# Fitting a nanobody to a mixed polar and hydrophobic surface

This site on an envelope glycoprotein from Clostridium mixes two kinds of chemistry. Its helices and loops present methionine, valine and isoleucine side chains among glutamates, aspartates and lysines. A binder has to cover the hydrophobic groups while leaving the nearby charges either in water or paired with a suitable partner.

Target sequence: MNGRYLINLIESYCNKNGNDINKVYEKLGTYYQDSYGTNIVMEMEEKGQHDIVHYLENKGQGFIDRYVALFNQYKNELK

Starting nanobody (VHH): EVQLVESGGRLVRTGGSLRLSCAASGFTSNTLYVGWFRQAPGKEREVVAAIFRAGGDTWHADFVKGRFTISRDNAKNTVYLQMNSLKPEDTAVYYCAALVLTGRLRLERYWGQGTQVTVSS

The predicted pose of the binder on its target:
């Protein structure tokens, strides 16, 4: 899966259900850190990176898929 | 618009303590965190600590863990950096910063003017 698929997945869900997308992104970053040892937002800050989609694509195979899996697991708790 | 004003930087001795303040206003729902960066002479800015607007989670860089603590007083719209066990290598200009998620899923930073911290031996 690519980064655009991830972004479209999150945005479509939030639009449909009325979630605050910024809280969803922050929570997913926290879950990523808890599950994989790094908060994605702060990792990007340490590396001077500004584009979420580009960063996840450049981390290599499976990083986008991990984020999609975390989002799908977590979305049952967002409501 | 986000406005950030730092204060509290001064000269302190090695082993001393100092609390920096950042008066922060103009937040939007797109503001992810308020935090602190520092820049020592001849070095690039580096992130020190952050407190996330939603949920209040905190993050500290490894080089300050156990020594620095970020906190927030929402009634005063103020973010603090408590700095303990200061070392000469902590000498830097400390900047308050806000990280904002823009509408194209890009992260932008807004900066205060900075406050000088000098740690003497």

Residues are numbered sequentially along each chain, not by an antibody scheme. All structures and outcomes were computed rather than measured, with each edit assessed from the interface of a predicted complex.

In the starting model, the binder's CDR1 lay against target Asn22, Val41, Met42 and Glu45. CDR2 covered target Lys23, Glu26, Met42 and Glu46, and CDR3 reached from target Ile7 and Tyr25 across to Glu45 and His50. Each design was compared with the template, meaning the best design up to that point.

## L105T

Replacing Leu105 in the binder's CDR3 with threonine gave a large predicted gain. Leucine had rested against target Ile7 and Tyr25. Threonine kept Ile7, exchanged Tyr25 for target Val53, hydrogen bonded to target Asp51 and paired its backbone with that of target Ile52. In CDR2, binder Arg53 and Asp57 gained salt bridges to target Asp20 and Lys27, respectively. A small, β-branched residue suits an extended backbone and may have let the whole nanobody settle differently. L105T was carried forward.

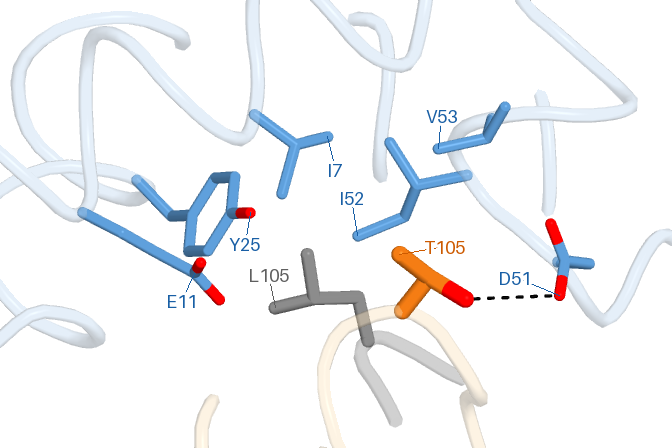
L105T, with the old side chain in gray, the new one in orange, and target residues including Ile7, Tyr25, Asp51 and Ile52 in blue. Each close-up shows one of several predicted models, with close polar atoms joined by dashes; the text follows the consensus of the predictions, so the two can differ.

## L99P

Proline in place of CDR3 Leu99 produced a predicted loss. Leucine had packed against target Glu45, which proline only grazed, and binder Leu107 lost contact with target Ile52. Proline restricts the backbone and has no amide hydrogen, so the cost may have come from disturbing the base of the loop. The template kept leucine.

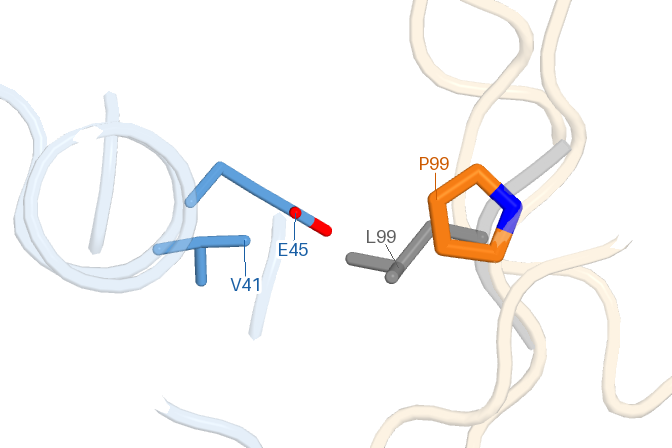
L99P beside target Val41 and Glu45.

## A54S

The CDR2 edit A54S led to a predicted loss and was set aside. Alanine had touched target Lys23 while its backbone bonded to target Glu26. Serine added a side-chain hydrogen bond to Glu26 but gave up Lys23. Binder Gly56 also lost its backbone bond to Glu26, and binder Leu32 and Phe52 came away from target Val41. The hydroxyl apparently disrupted more than it supplied.

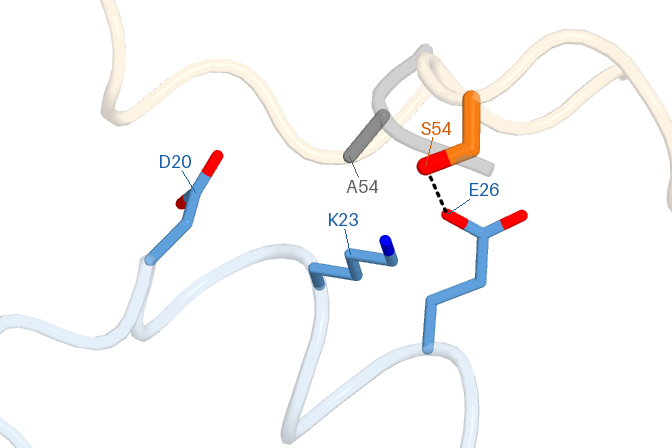
A54S with target Asp20, Lys23 and Glu26.

## D57E

Lengthening binder Asp57 to glutamate brought a predicted loss. Although close to the like charge of target Glu26, this CDR2 aspartate had formed a salt bridge with target Lys27 and a hydrogen bond with target Thr30. Glutamate kept the packing and backbone bond to Glu26 but lost both other partners, suggesting that the extra methylene misplaced the carboxylate. Aspartate stayed.

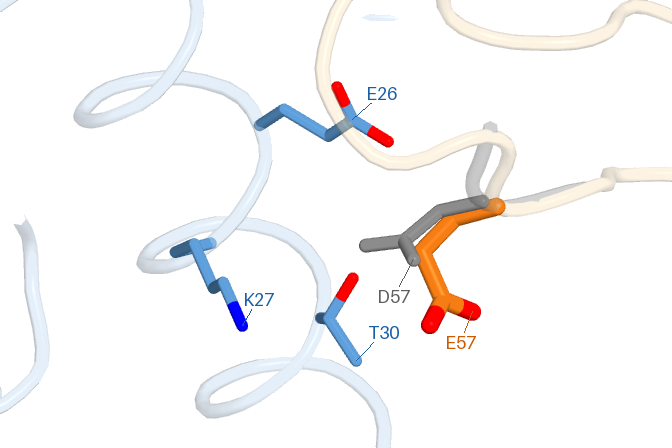
D57E alongside target Glu26, Lys27 and Thr30.

## A50R

With arginine substituted for Ala50 in CDR2, the design showed a large predicted loss. The alanine methyl group had sat against target Met42. The arginine design could not be placed reliably on the target, so its contacts are unknown. A long, charged side chain probably could not fit that hydrophobic space, and the template was unchanged.

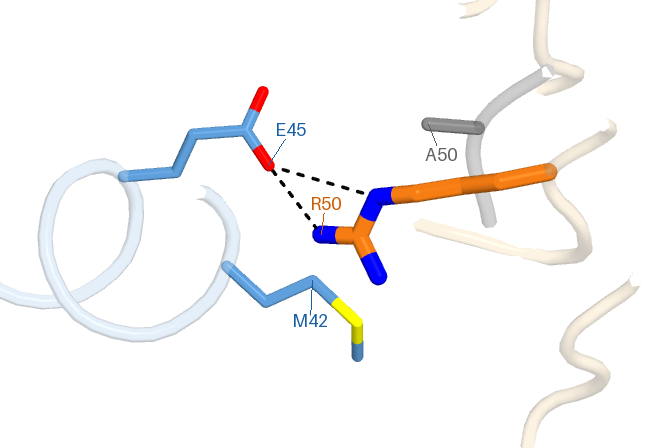
A50R shown with target Met42 and Glu45.

## F52D

Changing CDR2 Phe52 to aspartate resulted in a predicted loss. The ring had lain against target Glu26, Val41 and Met42, whereas aspartate lost this packing and put a negative charge near Glu26. Binder Tyr33 traded its hydrogen bond to target Glu45 for one to target Asn39, and other CDR1 contacts fell away. New CDR3 packing on target Asn22 and Tyr25 seemingly could not compensate. Phenylalanine was retained.

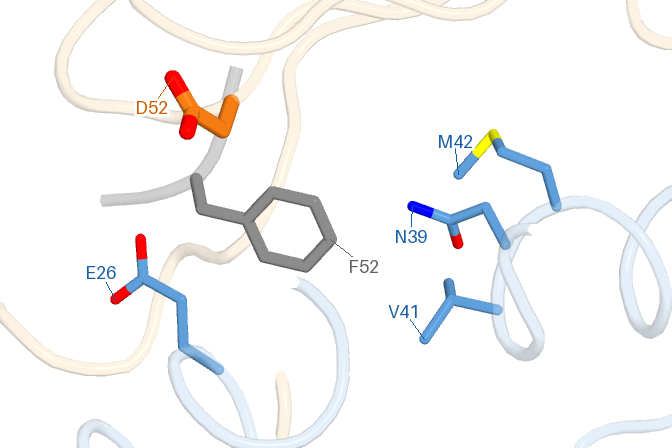
F52D among target Glu26, Asn39, Val41 and Met42.

## W59N

W59N, also in CDR2, registered a predicted loss and was dropped. Tryptophan had covered target Met42 and Glu46. Asparagine still touched Met42 and found a hydrogen bond to target Gln33, but no longer reached Glu46. Binder Tyr33, Ala50 and Phe52 all lost Met42, although framework Val47 picked it up. The broad indole may therefore have helped organize the binder around that methionine.

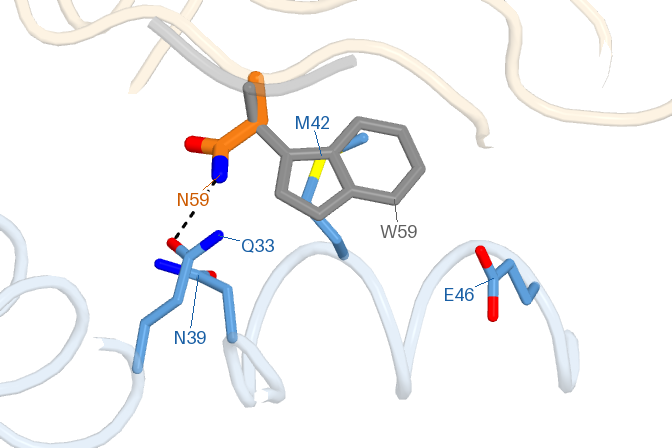
W59N with target Gln33, Asn39, Met42 and Glu46.

## R104N

Exchanging CDR3 Arg104 for asparagine yielded a predicted gain. Arginine had made a salt bridge to target Glu11 and a hydrogen bond to target Asn8, but sat near the positive charge of target Arg4. Asparagine hydrogen bonded to Glu11, packed against it and target Ile21, and made a backbone hydrogen bond to target Tyr25. Nearby, target Asp51 lost its bond to binder Thr105 and formed a salt bridge with binder Arg106.

Relief of repulsion and a closer fit plausibly outweighed the lost ion pair. R104N joined L105T in the template.

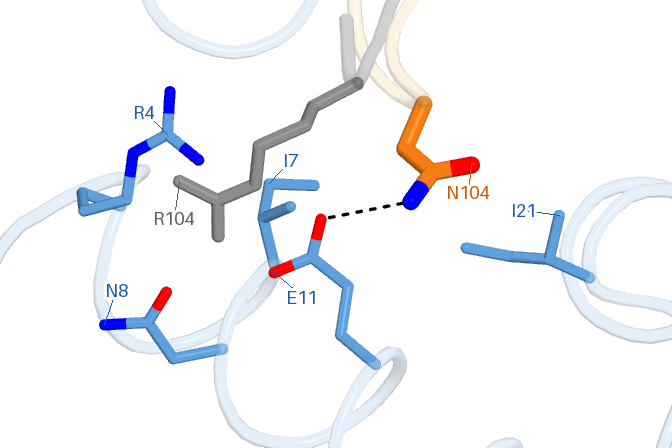
R104N near target Arg4, Asn8, Glu11 and Ile21.

## D57E

On the template carrying L105T/R104N, the D57E edit again gave a predicted loss. Glutamate stayed against target Glu26 but lacked aspartate's interactions with target Lys27 and Thr30. The change in CDR3 had apparently done nothing to relax the geometry required in CDR2, and Asp57 remained.

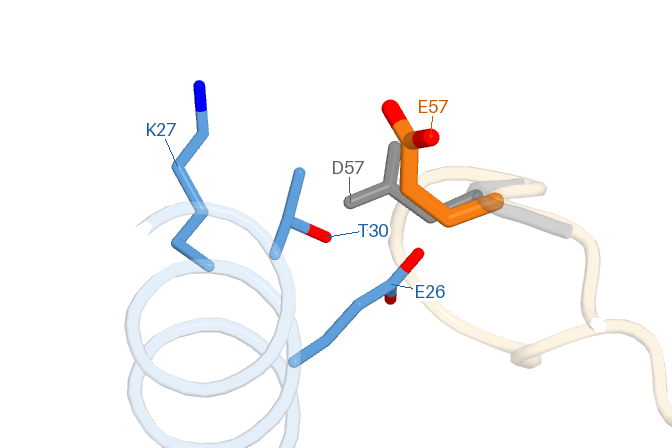
D57E and the target residues Glu26, Lys27 and Thr30.

## R106Y

Tyrosine at CDR3 position 106 left the prediction essentially unchanged. Arginine's salt bridge to target Asp51 gave way to packing against target His50 and Asp51. An ion pair and an aromatic contact seem to have been of similar value on this target loop. The template kept arginine.

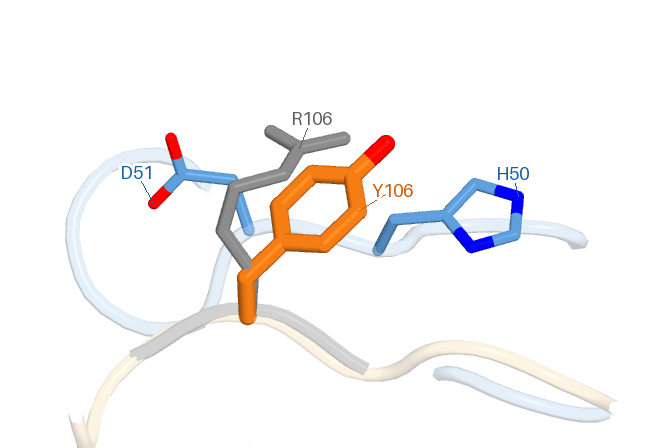
R106Y beside target His50 and Asp51.

## F52W

Enlarging binder Phe52 to tryptophan caused a predicted loss. The indole still met target Glu26 and Val41 but lost target Met42. Binder Leu32 also left Val41, and the backbone of binder Ala54 no longer bonded to Glu26. Aromatic character alone appeared insufficient, with the larger ring probably displacing its neighbors. The edit was not kept.

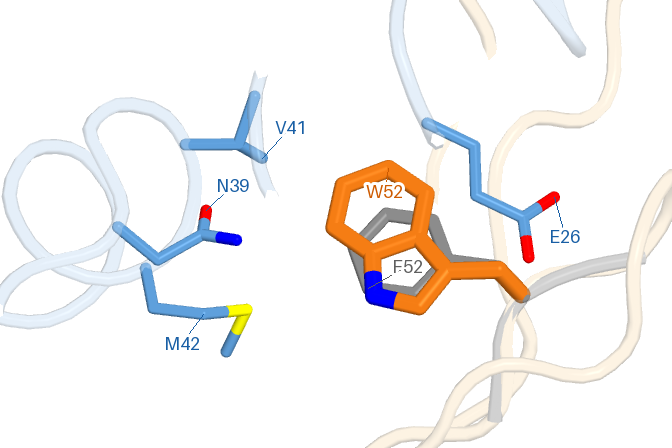
F52W with target Glu26, Asn39, Val41 and Met42.

## G55Y

The G55Y design came out about level with the template. Like the CDR2 glycine it replaced, tyrosine made a backbone hydrogen bond to target Glu26, and it added packing against target Lys23, Glu26 and Lys27. The contacts do not explain why this brought no predicted gain, though covering flexible, charged side chains may be worth little. Glycine stayed.

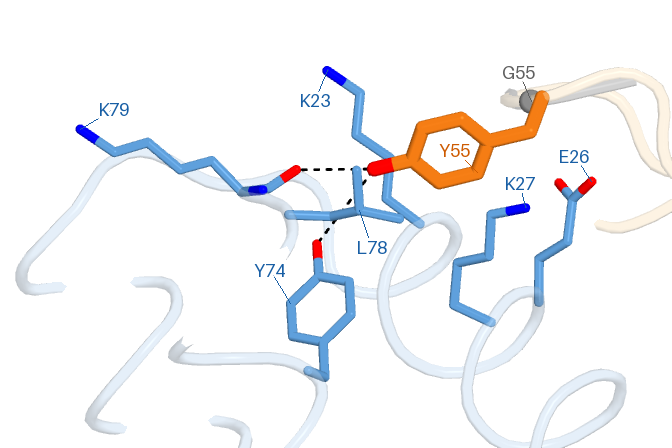
G55Y with target residues including Lys23, Glu26 and Lys27.

## W59E

Putting glutamate in place of binder Trp59 incurred a large predicted loss. No dependable binding arrangement emerged to compare with tryptophan's packing on target Met42 and Glu46. Like asparagine, glutamate removed the indole, and it would also have brought a negative charge toward Glu46, which could account for the heavier penalty. Tryptophan was retained.

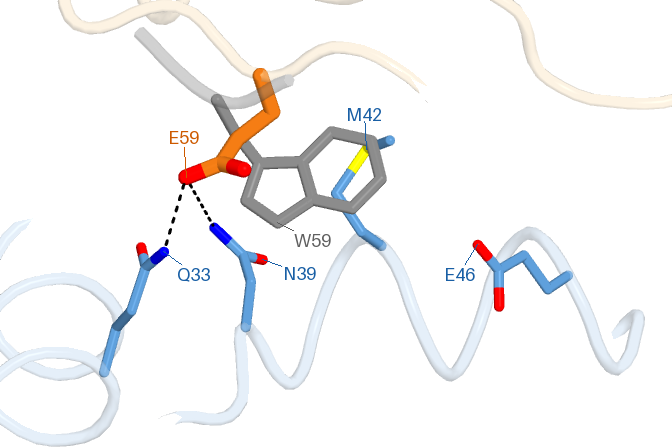
W59E shown with target Gln33, Asn39, Met42 and Glu46.

## N30Y

In CDR1, N30Y amounted to a predicted loss and was not adopted. Both the original asparagine and the tyrosine made only glancing contact with target Asn22, so the contacts offer no explanation for the difference.

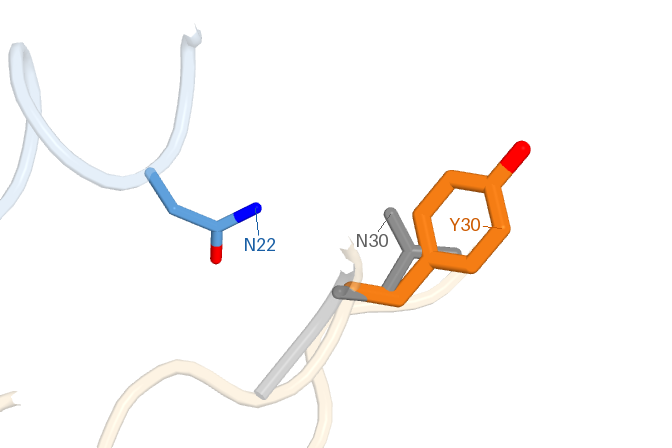
N30Y near target Asn22.

## F52E

When binder Phe52 became glutamate, the predicted loss was large. Glutamate hydrogen bonded to target Thr30 but lay against the like-charged target Glu26 and gave up the ring's contacts with target Val41 and Met42. Binder Tyr33 lost both its packing and its hydrogen bond to target Glu45, bonding to target Asn39 instead. As with aspartate, repulsion probably compounded the loss of hydrophobic cover. The template kept Phe52.

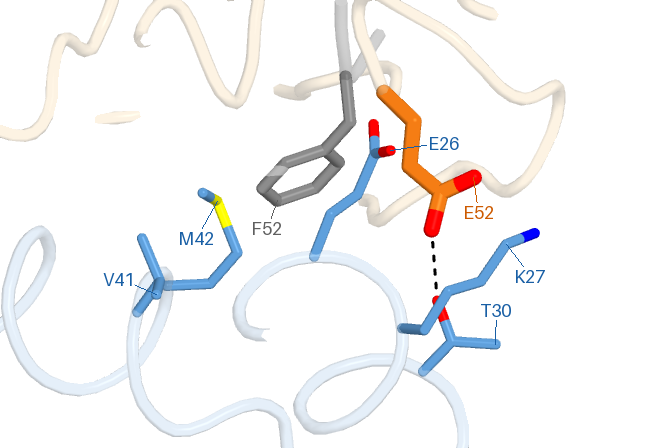
F52E among target Glu26, Thr30, Val41 and Met42.

## D57K

Reversing the charge at binder position 57 with D57K ended in a predicted loss. Lysine removed the like-charge pairing with target Glu26, touched target Thr30 and reached a new salt bridge with target Asp34. However, it surrendered the backbone bond to Glu26, the salt bridge to target Lys27 and the hydrogen bond to Thr30. That network appeared more valuable than the new ion pair, and aspartate stayed.

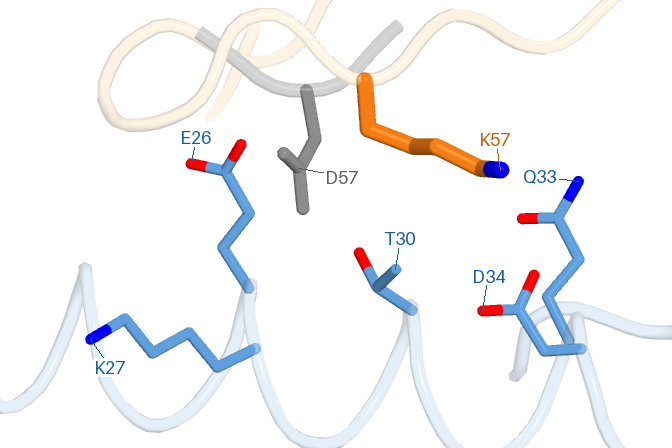
D57K with target Glu26, Lys27, Thr30 and Asp34.

## D57S

Serine at the same binder position also gave a predicted loss and was discarded. It preserved aspartate's backbone bond and packing with target Glu26, and replaced the nearby like charge with a hydrogen bond. Yet it lacked the salt bridge to target Lys27 and the hydrogen bond to target Thr30, as glutamate and lysine had. Their absence is the likeliest common cause.

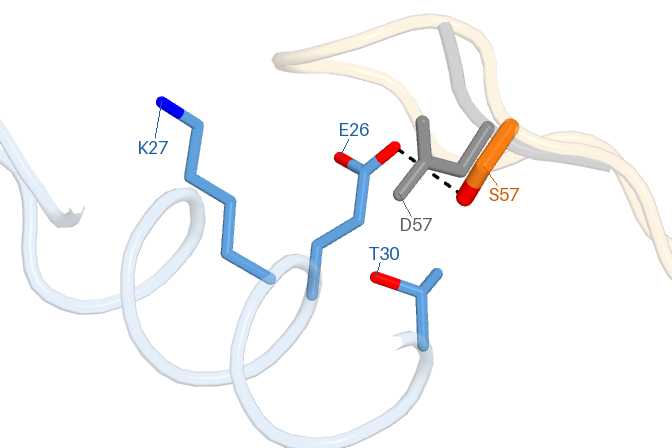
D57S alongside target Glu26, Lys27 and Thr30.

## L99V

Shortening CDR3 Leu99 to valine delivered a predicted gain, and the edit was kept. Valine only brushed target Glu45, where leucine had packed. Binder Leu107 lost target Ile52, while binder Leu101 gained contact with target Asn22. Proline had shed the same contacts with the opposite outcome, so those losses cannot explain either result. Valine may have supported an extended backbone while letting Leu101 settle onto the target.

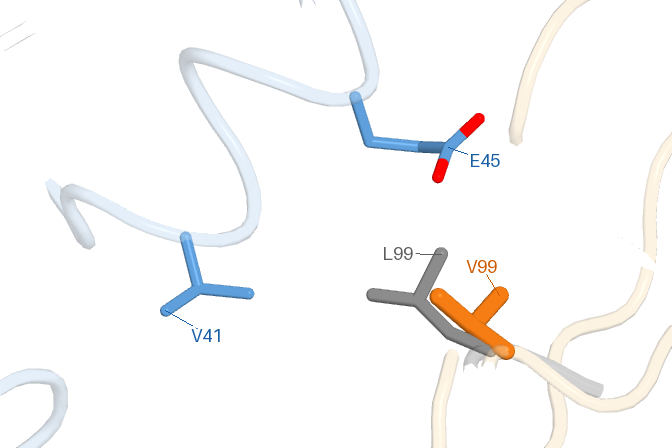
L99V beside target Val41 and Glu45.

## L99V/R104N/L105T

The best design overall combined L99V/R104N/L105T, all in CDR3. It showed a large predicted gain over the start, and its interface was modelled with confidence.

Final nanobody: EVQLVESGGRLVRTGGSLRLSCAASGFTSNTLYVGWFRQAPGKEREVVAAIFRAGGDTWHADFVKGRFTISRDNAKNTVYLQMNSLKPEDTAVYYCAAVVLTGNTRLERYWGQGTQVTVSS

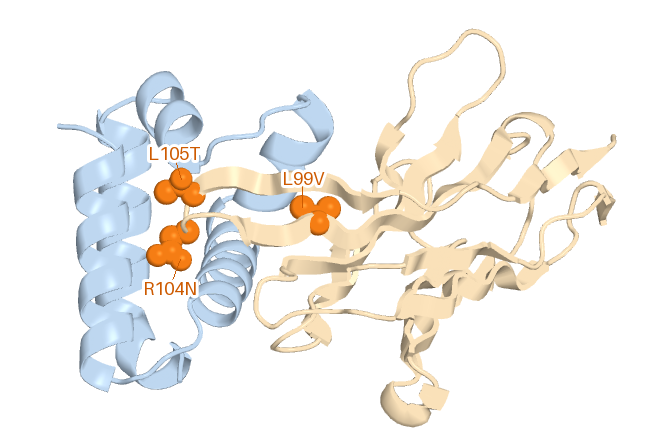
The whole final complex, with the target in pale blue, the binder in pale orange and the L99V/R104N/L105T side chains as orange spheres.

## What this target wants from a binder

The predictions favor a closely fitted hydrophobic cover over target Val41 and Met42, supplied by binder Leu32, Tyr33, Ala50, Phe52 and Trp59. Among the residues tried, that meant a small side chain at 50, phenylalanine at 52 and tryptophan at 59. Every replacement of Phe52 lost its contact with Met42.

Around that patch, they favor precisely placed polar groups. The backbone of binder residues 54 to 57 bonded to target Glu26, while binder Asp57 had the length and charge to engage target Lys27 and Thr30. Binder Arg53 paired with target Asp20, and binder Tyr33 and Arg109 held target Glu45, although these positions were not varied.

In CDR3, the predictions favor compact side chains: valine at 99, neutral asparagine at 104 and threonine at 105, with the backbones of binder Thr105 and Leu107 pairing with target Ile52 and His50. Binder positions 55 and 106 tolerated tyrosine without benefit.

The models argue against acidic residues at binder positions 52 and 59, arginine at 50, a larger ring at 52, serine at 54, tyrosine at 30 and proline at 99. They also suggest weighing any new hydrogen bond or salt bridge against the packing and backbone bonds it displaces.